Redesigning a minibinder against a soc-2 homolog

The starting design is a 65-residue minibinder with three strands and a helix. It lies against a leucine-rich repeat protein, the soc-2 homolog from Ditrysia, whose sequence here may represent a single domain.

Target sequence: MDYGKIANNVLHWNYRGFTEFPLQCLHGEEDEITDIYLKENLISRIPSDIGKLNNLESLYLSGNDITELPREISKLTRLKCLDLSGNRLQYIPDEIGEVRNLKFLILDENEVCELPLRIAELRMLRYLSVCGNHVVDMVCF

Starting binder sequence: MEEKKYKLKEMKVYKYKGHKFYVFIFENKNGNQLLFLWRNKDDKISKEDHKKIKKEVLKEFLEEF

Predicted starting complex, target first:
Amino acid sequence: MDYGKIANNVLHWNYRGFTEFPLQCLHGEEDEITDIYLKENLISRIPSDIGKLNNLESLYLSGNDITELPREISKLTRLKCLDLSGNRLQYIPDEIGEVRNLKFLILDENEVCELPLRIAELRMLRYLSVCGNHVVDMVCF
Amino acid sequence: MEEKKYKLKEMKVYKYKGHKFYVFIFENKNGNQLLFLWRNKDDKISKEDHKKIKKEVLKEFLEEF
């Protein structure tokens, strides 16, 4: 399995046909990673160990088969950009409100019916996109 | 819900190739503005056209910041 090489703390894993989030290949390098590109793979689950990526700033998972976002997303305190567009998400956990540095959240083309109330706690948030979901009520704002 | 952290400041409708995109500008208690982009799920648009309009929206609003 070709996981590619780390270059400038960035993982270039777009279009690799991964069926699982390849977190295990980062053993011993978790603190070095700031950006992960995993666009257009076949990933169905984000492992709870995602929280070990203490310095992660950007996570691009568009075009996968992901059904849920683990609550351990709350441990990614440096995360600024999260792109989950084109997945199968039905809800976003309230713990998203603890990702205090989040600036860009892209949830287009999922199955989300409502946004969690704590999303309003994201005081750094500059861009939220929910195009192509079932969200019809913005009362959390 | 009684104490909202954001207030709606502006809403714009963008039309592109027969599709409608709704852009809402909210402001939080710290004065930071949030761009909220919404489109009806039943409004089918190609991935490429969707990417183009999002880029144009971001260019318009983020250049002001």
């Amino acid at each position: 399995m070709d996981y590619g090489k780390i270059a400038n703390n960035v993982l270039h894993w777009n279009y690799r046909g991964f069926t699982e989030f390849p977190l295990q290949c980062l053993h011993g390098e978790e603190d070095e990673i700031t950006d992960i590109y995993l666009k257009e793979n076949l990933i169905s689950r984000i492992p709870s160990d995602i929280g070990k990526l203490n310095n992660l700033e950007s996570l691009y998972l568009s075009g996968n088969d992901i059904t849920e976002l683990p609550r351990e997303i709350s441990k990614l305190t440096r995360l600024k950009c999260l792109d989950l567009s084109g997945n199968r998400l039905q809800y976003i956990p309230d713990e998203i409100g603890e990702v205090r540095n989040l600036k860009f959240l892209i949830l287009d083309e999922n199955e989300v019916c409502e946004l969690p109330l704590r999303i309003a706690e994201l005081r750094m948030l500059r861009y939220l996109s929910v195009c192509g979901n079932h969200v019809v009520d913005m009362v959390c704002f | 819900m009684e104490e909202k952290k954001y207030k709606l400041k502006e809403m714009k409708v963008y039309k592109y190739k027969g599709h409608k995109f709704y852009v809402f500008i909210f402001e939080n208690k710290n004065g930071n503005q949030l761009l909220f982009l919404w489109r009806n799920k039943d409004d089918k648009i190609s991935k490429e056209d969707h990417k183009k309009i999002k880029k144009e929206v971001l260019k318009e609003f983020l250049e002001e910041f």

All structures and binding outcomes here are predictions from a computer model, and none has been measured in an assay.

The binder's third strand runs alongside the target, with L35, L37 and the following loop residue R39 making backbone hydrogen bonds to target R126, L128, V130 and G132. Binder F24, F26, L34 and F36 cover a largely nonpolar patch that includes target M138 and F141. Nearby, binder R39, K41 and K54 form salt bridges with target E109, E111 and D108, respectively. Every change below is to the binder.

The first trial makes F65L at the binder's C-terminus, where phenylalanine rests against target R126. Following the change, predicted binding is enhanced, and F65L is carried forward. The leucine only grazes R126, while binder W38 loses contact with target V130 and binder K41 loses its salt bridge. These losses do not explain the gain, though an aromatic ring seems unnecessary here.

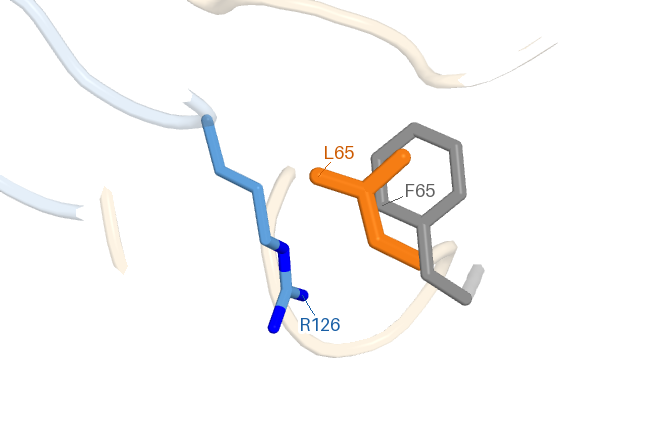
F65L beside target R126, with the old side chain in gray, the new one in orange and the target in blue. Throughout, dashed lines are the polar contacts of just the one model drawn; only those that persist from model to model count as bonds in the text.

Trial 2 combines Y6F+F26Y+K47Q. Y6, in the first strand, touches target A120 and F141 and hydrogen-bonds to the backbone of L122. F26, in the second strand, lies against target M138 and F141, and K47, in the helix, pairs with target E40. Predicted affinity is roughly maintained relative to the best design so far, which stays in place. F6 keeps only F141, and Q47 scarcely reaches E40. Y26 gives up M138 but hydrogen-bonds to the backbone of target V139, so gains and losses may cancel.

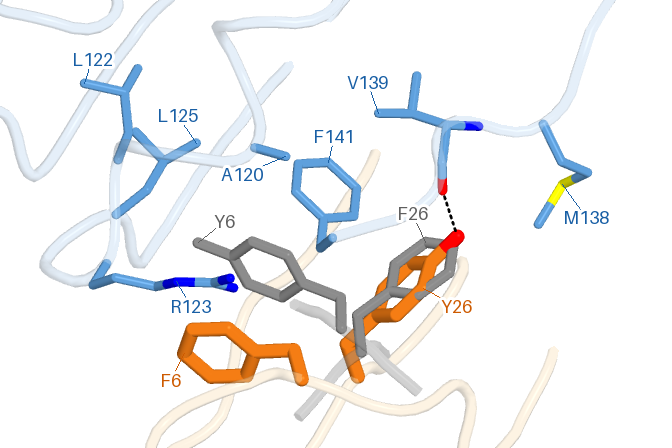
Y6F and F26Y, with target A120, L122, R123, L125, M138, V139 and F141.

Trial 3 tests L35R+R39H. L35 pairs with the target backbone at R126 and L128 and leans on Y127. R39 bridges to target E109, touches C131 and bonds to the backbone of G132. Set against the best design so far, the variant is a far weaker predicted binder and is discarded. The model cannot place it reliably. Arginine brings charge near target R126, and histidine is shorter and mostly uncharged, so either change could be responsible.

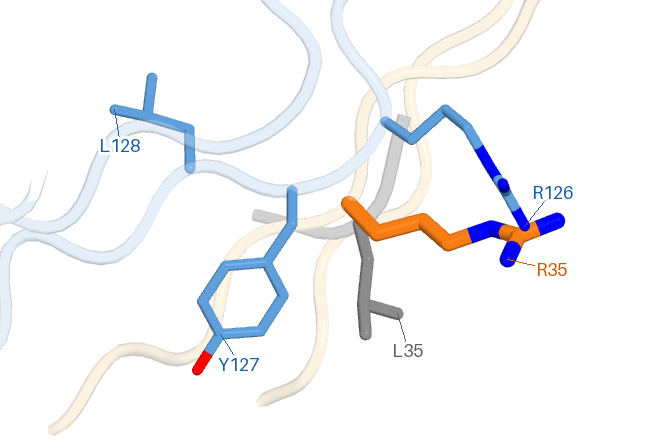
L35R laid onto the earlier design's pose, with target R126, Y127 and L128.

Trial 4 makes M11K+W38A. M11, in the first strand, has no consistent target contact, while W38, in the third, hydrogen-bonds to the backbone of target V135. Predicted binding is greatly enhanced, and both changes are kept. K11 remains off the interface, and A38 just brushes target V130 and C131. Binder Y6 shifts from target A120 and L122 to R123 and L125, and binder F24 leaves M138. Removing a bulky ring may let the strand settle more comfortably, but the effect of M11K cannot be separated out.

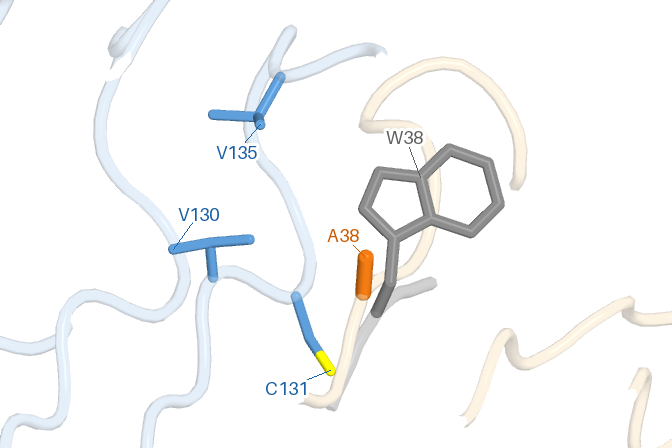
W38A, with target V130, C131 and V135.

Trial 5 introduces N30D+L58K. N30 is a loop residue without a lasting target contact, and L58 lies in the helix against target Y127. Computed affinity increases, and this becomes the best design so far. D30 stays clear of the target, and K58 still touches Y127. Binder Y6 returns to target A120 and L122, and binder F24 to M138. Lysine may suit this site because its carbon chain can lie on the ring while its charge reaches water, although either change could supply the gain.

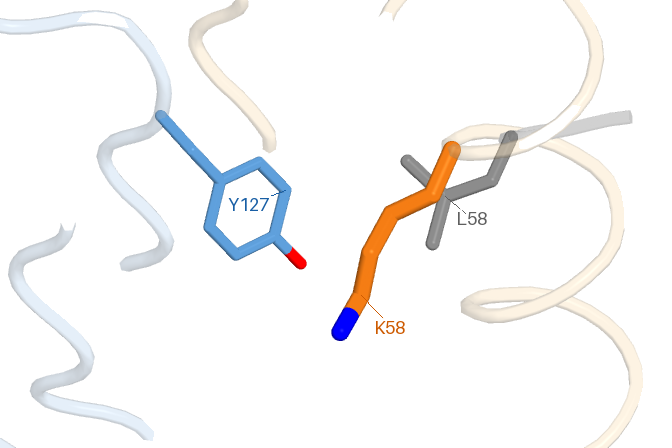
L58K beside target Y127.

Trial 6 makes R39K alone, replacing the arginine that pairs with target E109 and contacts C131 and G132. The variant is a far weaker predicted binder than the best design so far and is dropped. Lysine retains the C131 contact and the backbone bond to G132, but the salt bridge disappears. Positive charge alone seems insufficient: arginine's longer reach and broad guanidinium group are probably needed to engage E109. This may also help explain the result with histidine in trial 3.

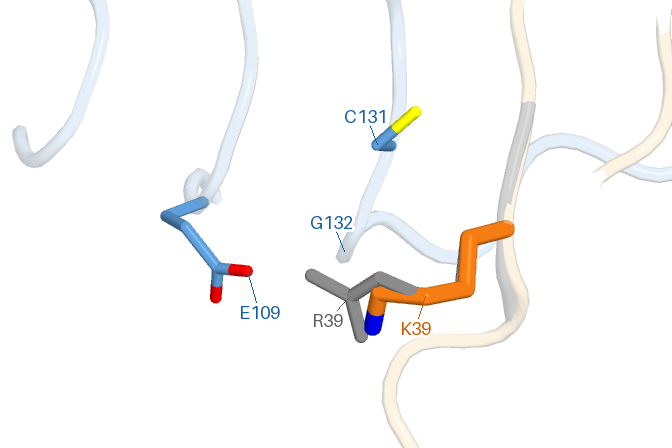
R39K, with target E109, C131 and G132.

Trial 7 makes Y16F at a first-strand position with no regular target contact. Predicted binding is essentially unaltered, and the change is not kept. F16 is likewise away from the interface, so the missing hydroxyl probably matters little. A new backbone hydrogen bond between binder Q33 and target R126 brings no evident benefit.

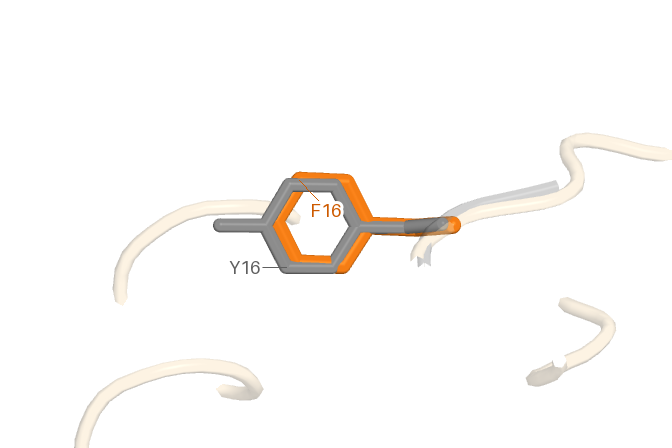
Y16F, with no target residue near enough to be drawn.

Trial 8 pairs F24M+L35Y. F24, in the second strand, touches target M138, and L35 lies against target Y127 within the paired strand. Predicted affinity decreases relative to the best design so far, and neither change is retained. M24 meets target D137 instead, while Y35 keeps the backbone bonds but loses Y127. Binder F36 also trades target L115 and F141 for V136 and D137. The nonpolar surfaces appear to fit less well, even with the strand pairing intact.

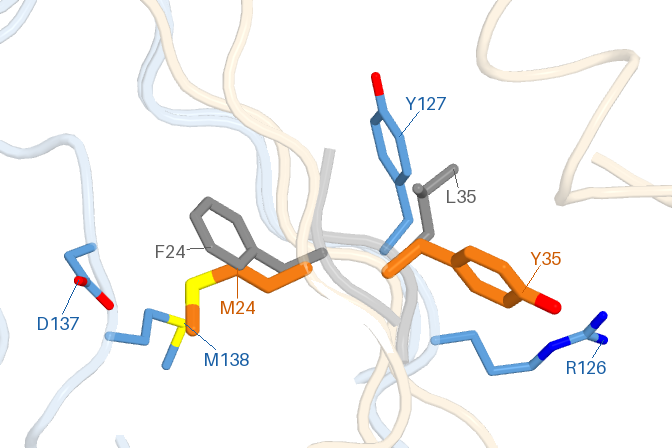
L35Y and F24M, with target R126, Y127, D137 and M138.

Trial 9 tests F36L+L37F+L62I. F36, in the third strand, reaches target L115, L128, V130, M138 and F141. L37 pairs with the target backbone and touches S129 and C131, while L62, near the C-terminus, touches target R126 and Y127. The variant is a weaker predicted binder, so the best design so far stands. L36 reaches only L128 and V139, F37 adds Y127, and I62 loses R126. Binder F24 and F26 also slip from M138 to V139. Leucine may be too small to fill the space at 36, though the other changes could contribute.

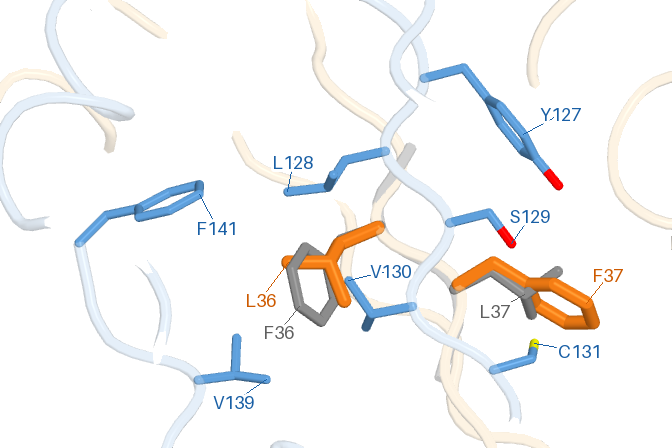
L37F and F36L, with target Y127, L128, S129, V130, C131, V139 and F141.

Trial 10 makes F21Y+F26D+L65M. F21, in the second strand, touches target C131, F26 covers target M138 and F141, and L65 grazes target R126. Predicted binding is sharply reduced, and the variant is set aside. Y21 keeps C131, but neither D26 nor M65 holds a target contact. F26D is the likeliest cause, since a short, charged side chain is a poor partner for methionine and phenylalanine. By comparison, tyrosine at 26 preserves a ring against F141 in trial 2.

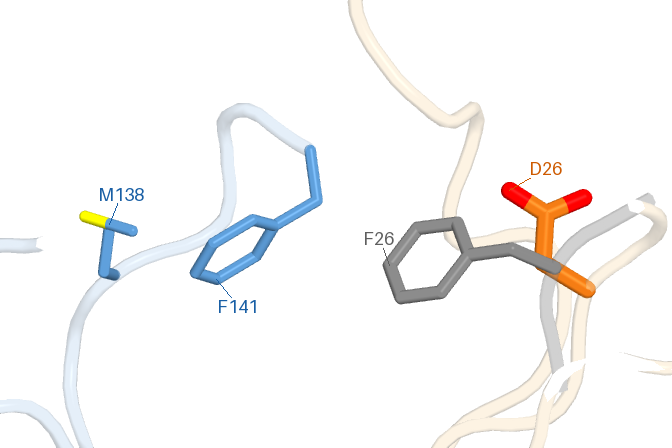
F26D, with target M138 and F141.

Trial 11 combines N32Y+L35D in the third strand. N32 hydrogen-bonds to the target backbone at R123 and L125, and L35 pairs with R126 and L128 while touching Y127. Computed affinity falls steeply against the best design so far, and both changes are rejected. No dependable bound structure emerges. Aspartate favors strands poorly and offers Y127 little nonpolar surface, while tyrosine may not reproduce asparagine's hydrogen bonds. Either could disturb the pairing.

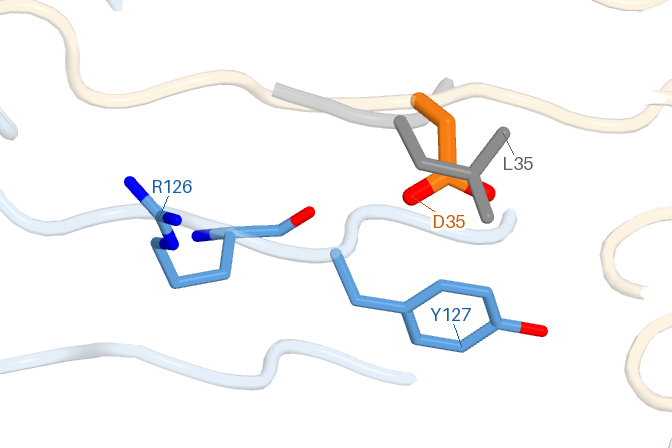
L35D laid onto the earlier design's pose, with target R126 and Y127.

Trial 12 makes L37G+A38K further along that strand. L37 bonds to the backbone of target L128 and V130 and touches S129 and C131, while A38 lightly meets V130 and C131. The variant is a far weaker predicted binder and is not carried forward. Its position on the target is again uncertain. Glycine probably loosens the strand as well as removing a side chain, and lysine may crowd the space beside V130.

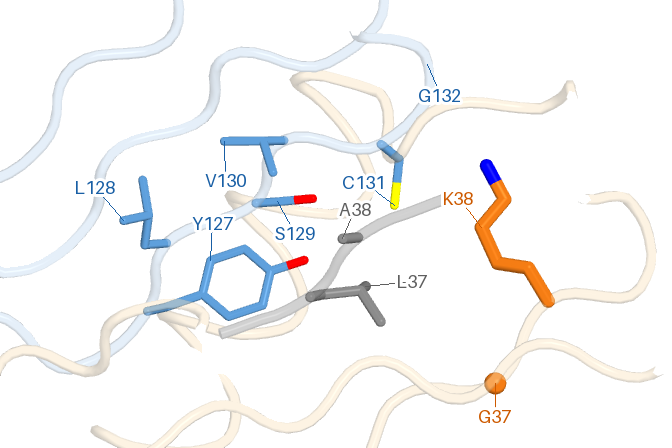
L37G and A38K laid onto the earlier design's pose, with target residues Y127 through G132.

Trial 13 introduces K5F+Y22F+I53A. K5, in the N-terminal loop, touches target A120. Neither Y22, in the second strand, nor I53, in the helix, has a persistent target contact. Predicted binding is enhanced, and all three changes join the best design so far. F5 lies against target R123, while F22 and A53 remain off the interface. Binder Q33 gains a backbone bond to target R126 and binder K47 pairs with E40, though binder N32 loses its bonds to R123 and L125. An aromatic ring can sit favorably against arginine, but the other changes may help by adjusting the binder's fold.

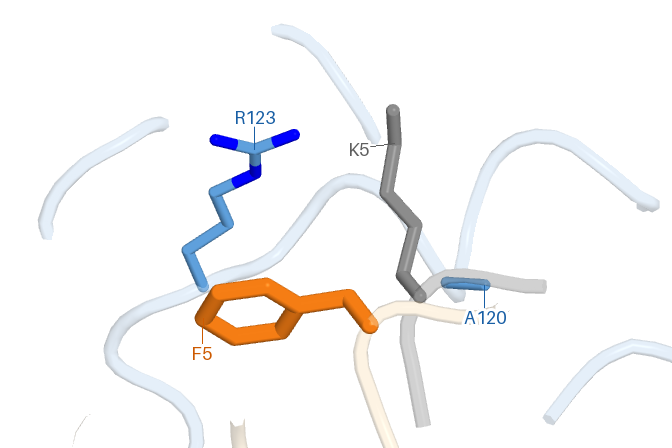
K5F, with target A120 and R123.

Trial 14 makes N40K in the loop after the third strand, where asparagine skims target G132 and N133. Predicted affinity is about the same as for the best design so far, which is retained. Lysine also brushes target V136, but its contacts are all slight, which probably explains the tolerance.

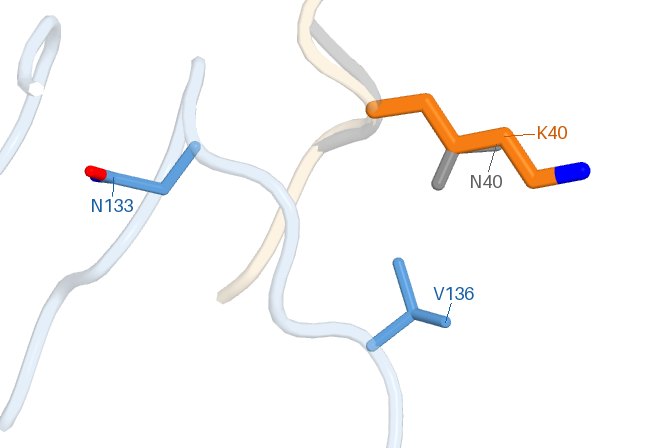
N40K, with target N133 and V136.

Trial 15 tests F5D+L37F. F5 rests on target R123, and L37 touches target S129 and C131 from the paired strand. The variant is a weaker predicted binder and is discarded. D5 forms a salt bridge with R123, F37 keeps the leucine's contacts, and binder K47 loses target E40. An exposed salt bridge may be worth less than the aromatic contact it replaces. However, L37F also appears in the weaker variant of trial 9, so its bulk could be the cause.

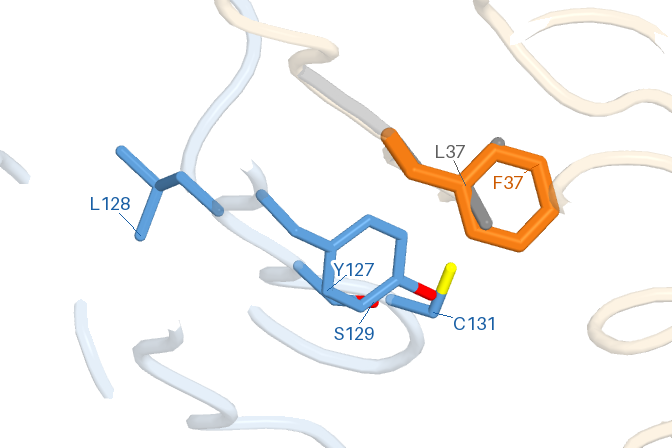
L37F, with target Y127, L128, S129 and C131.

Trial 16 makes L34F alone, at a third-strand position that touches target L125, R126, Y127 and F141. Predicted binding is reduced, and leucine stays. F34 gains L128 but loses Y127 and F141. Binder F5 moves from target R123 to L117, binder K4 leaves F141, and binder F26 leaves M138. The larger, rigid ring seems to displace its neighbors at a site that leucine already fills.

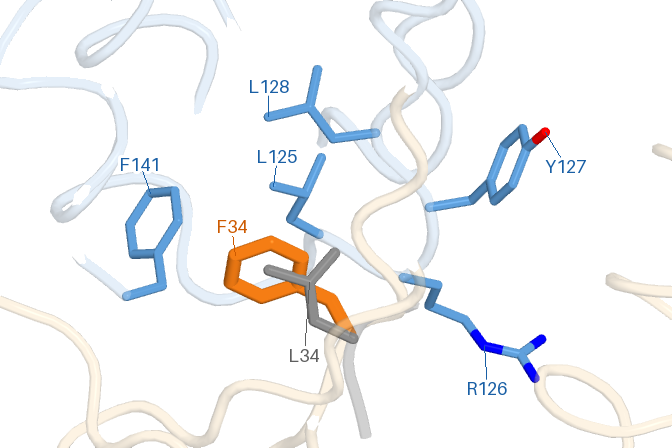
L34F, with target L125, R126, Y127, L128 and F141.

Trial 17 combines N40K+F61Y. N40 lightly touches target G132 and N133, and F61, in the helix, has no stable target contact. Computed affinity is roughly maintained, and the best design so far is unchanged. K40 and binder F22 now touch target V136, binder F36 loses F141, and Y61 stays off the interface. As in trial 14, position 40 appears to accept lysine without benefiting from it.

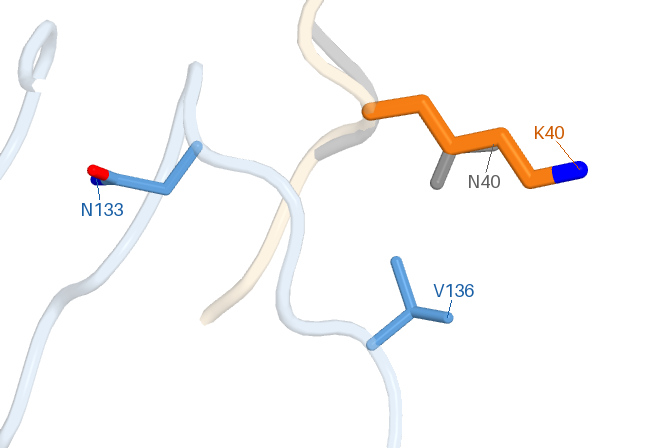
N40K, with target N133 and V136.

Trial 18 makes F21Y alone, on the ring that touches target C131. The variant is a roughly equivalent predicted binder and is not adopted. Y21 keeps C131, while binder H50 gains that contact and trades its packing against target D108 for a hydrogen bond. The extra hydroxyl seems harmless, which suggests that F21Y is not behind the large loss in trial 10.

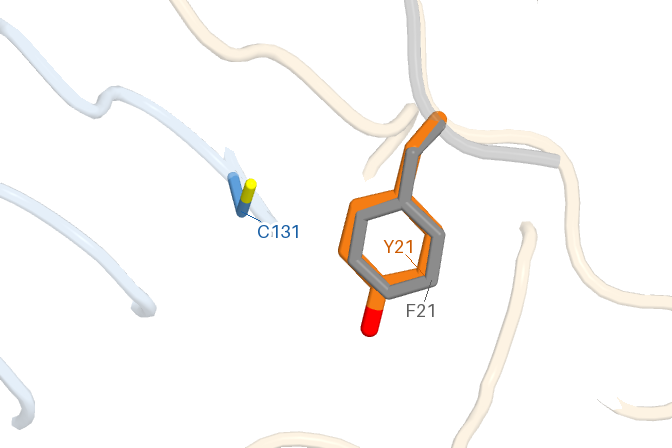
F21Y beside target C131.

The best design overall is the one from trial 13, carrying K5F+M11K+Y22F+N30D+W38A+I53A+L58K+F65L. It is predicted to bind far better than the starting design, with a confidently modelled interface.

Final binder sequence: MEEKFYKLKEKKVYKYKGHKFFVFIFENKDGNQLLFLARNKDDKISKEDHKKAKKEVKKEFLEEL

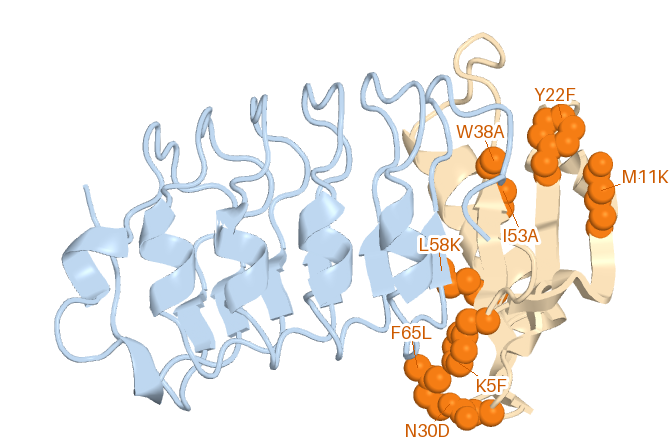
The final complex, with the target in pale blue, the binder in pale orange and side chains that differ from the start as orange spheres.

For this target, the predictions favor a binder strand that pairs with the backbone from R126 to G132 and carries well-fitted nonpolar side chains: leucine at 34, 35 and 37, and phenylalanine at 36. Aromatic residues at binder positions 24 and 26 complete the cover over target M138 and F141. Arginine at 39, paired with target E109, is the clearest single requirement, and binder K41, K47 and K54 meet other acidic target residues. Alanine at 38, phenylalanine at 5 and lysine at 58 belong to improved designs, though each arrives with other changes, whereas leucine at 65 helps by itself. Positions 16, 21 and 40 tolerate the substitutions tried.

The predictions argue most directly against lysine at 39 and phenylalanine at 34. On the evidence of combined changes, they also disfavor charge at 26, 35 or 38, tyrosine at 35, glycine or phenylalanine at 37, and smaller side chains at 24 or 36.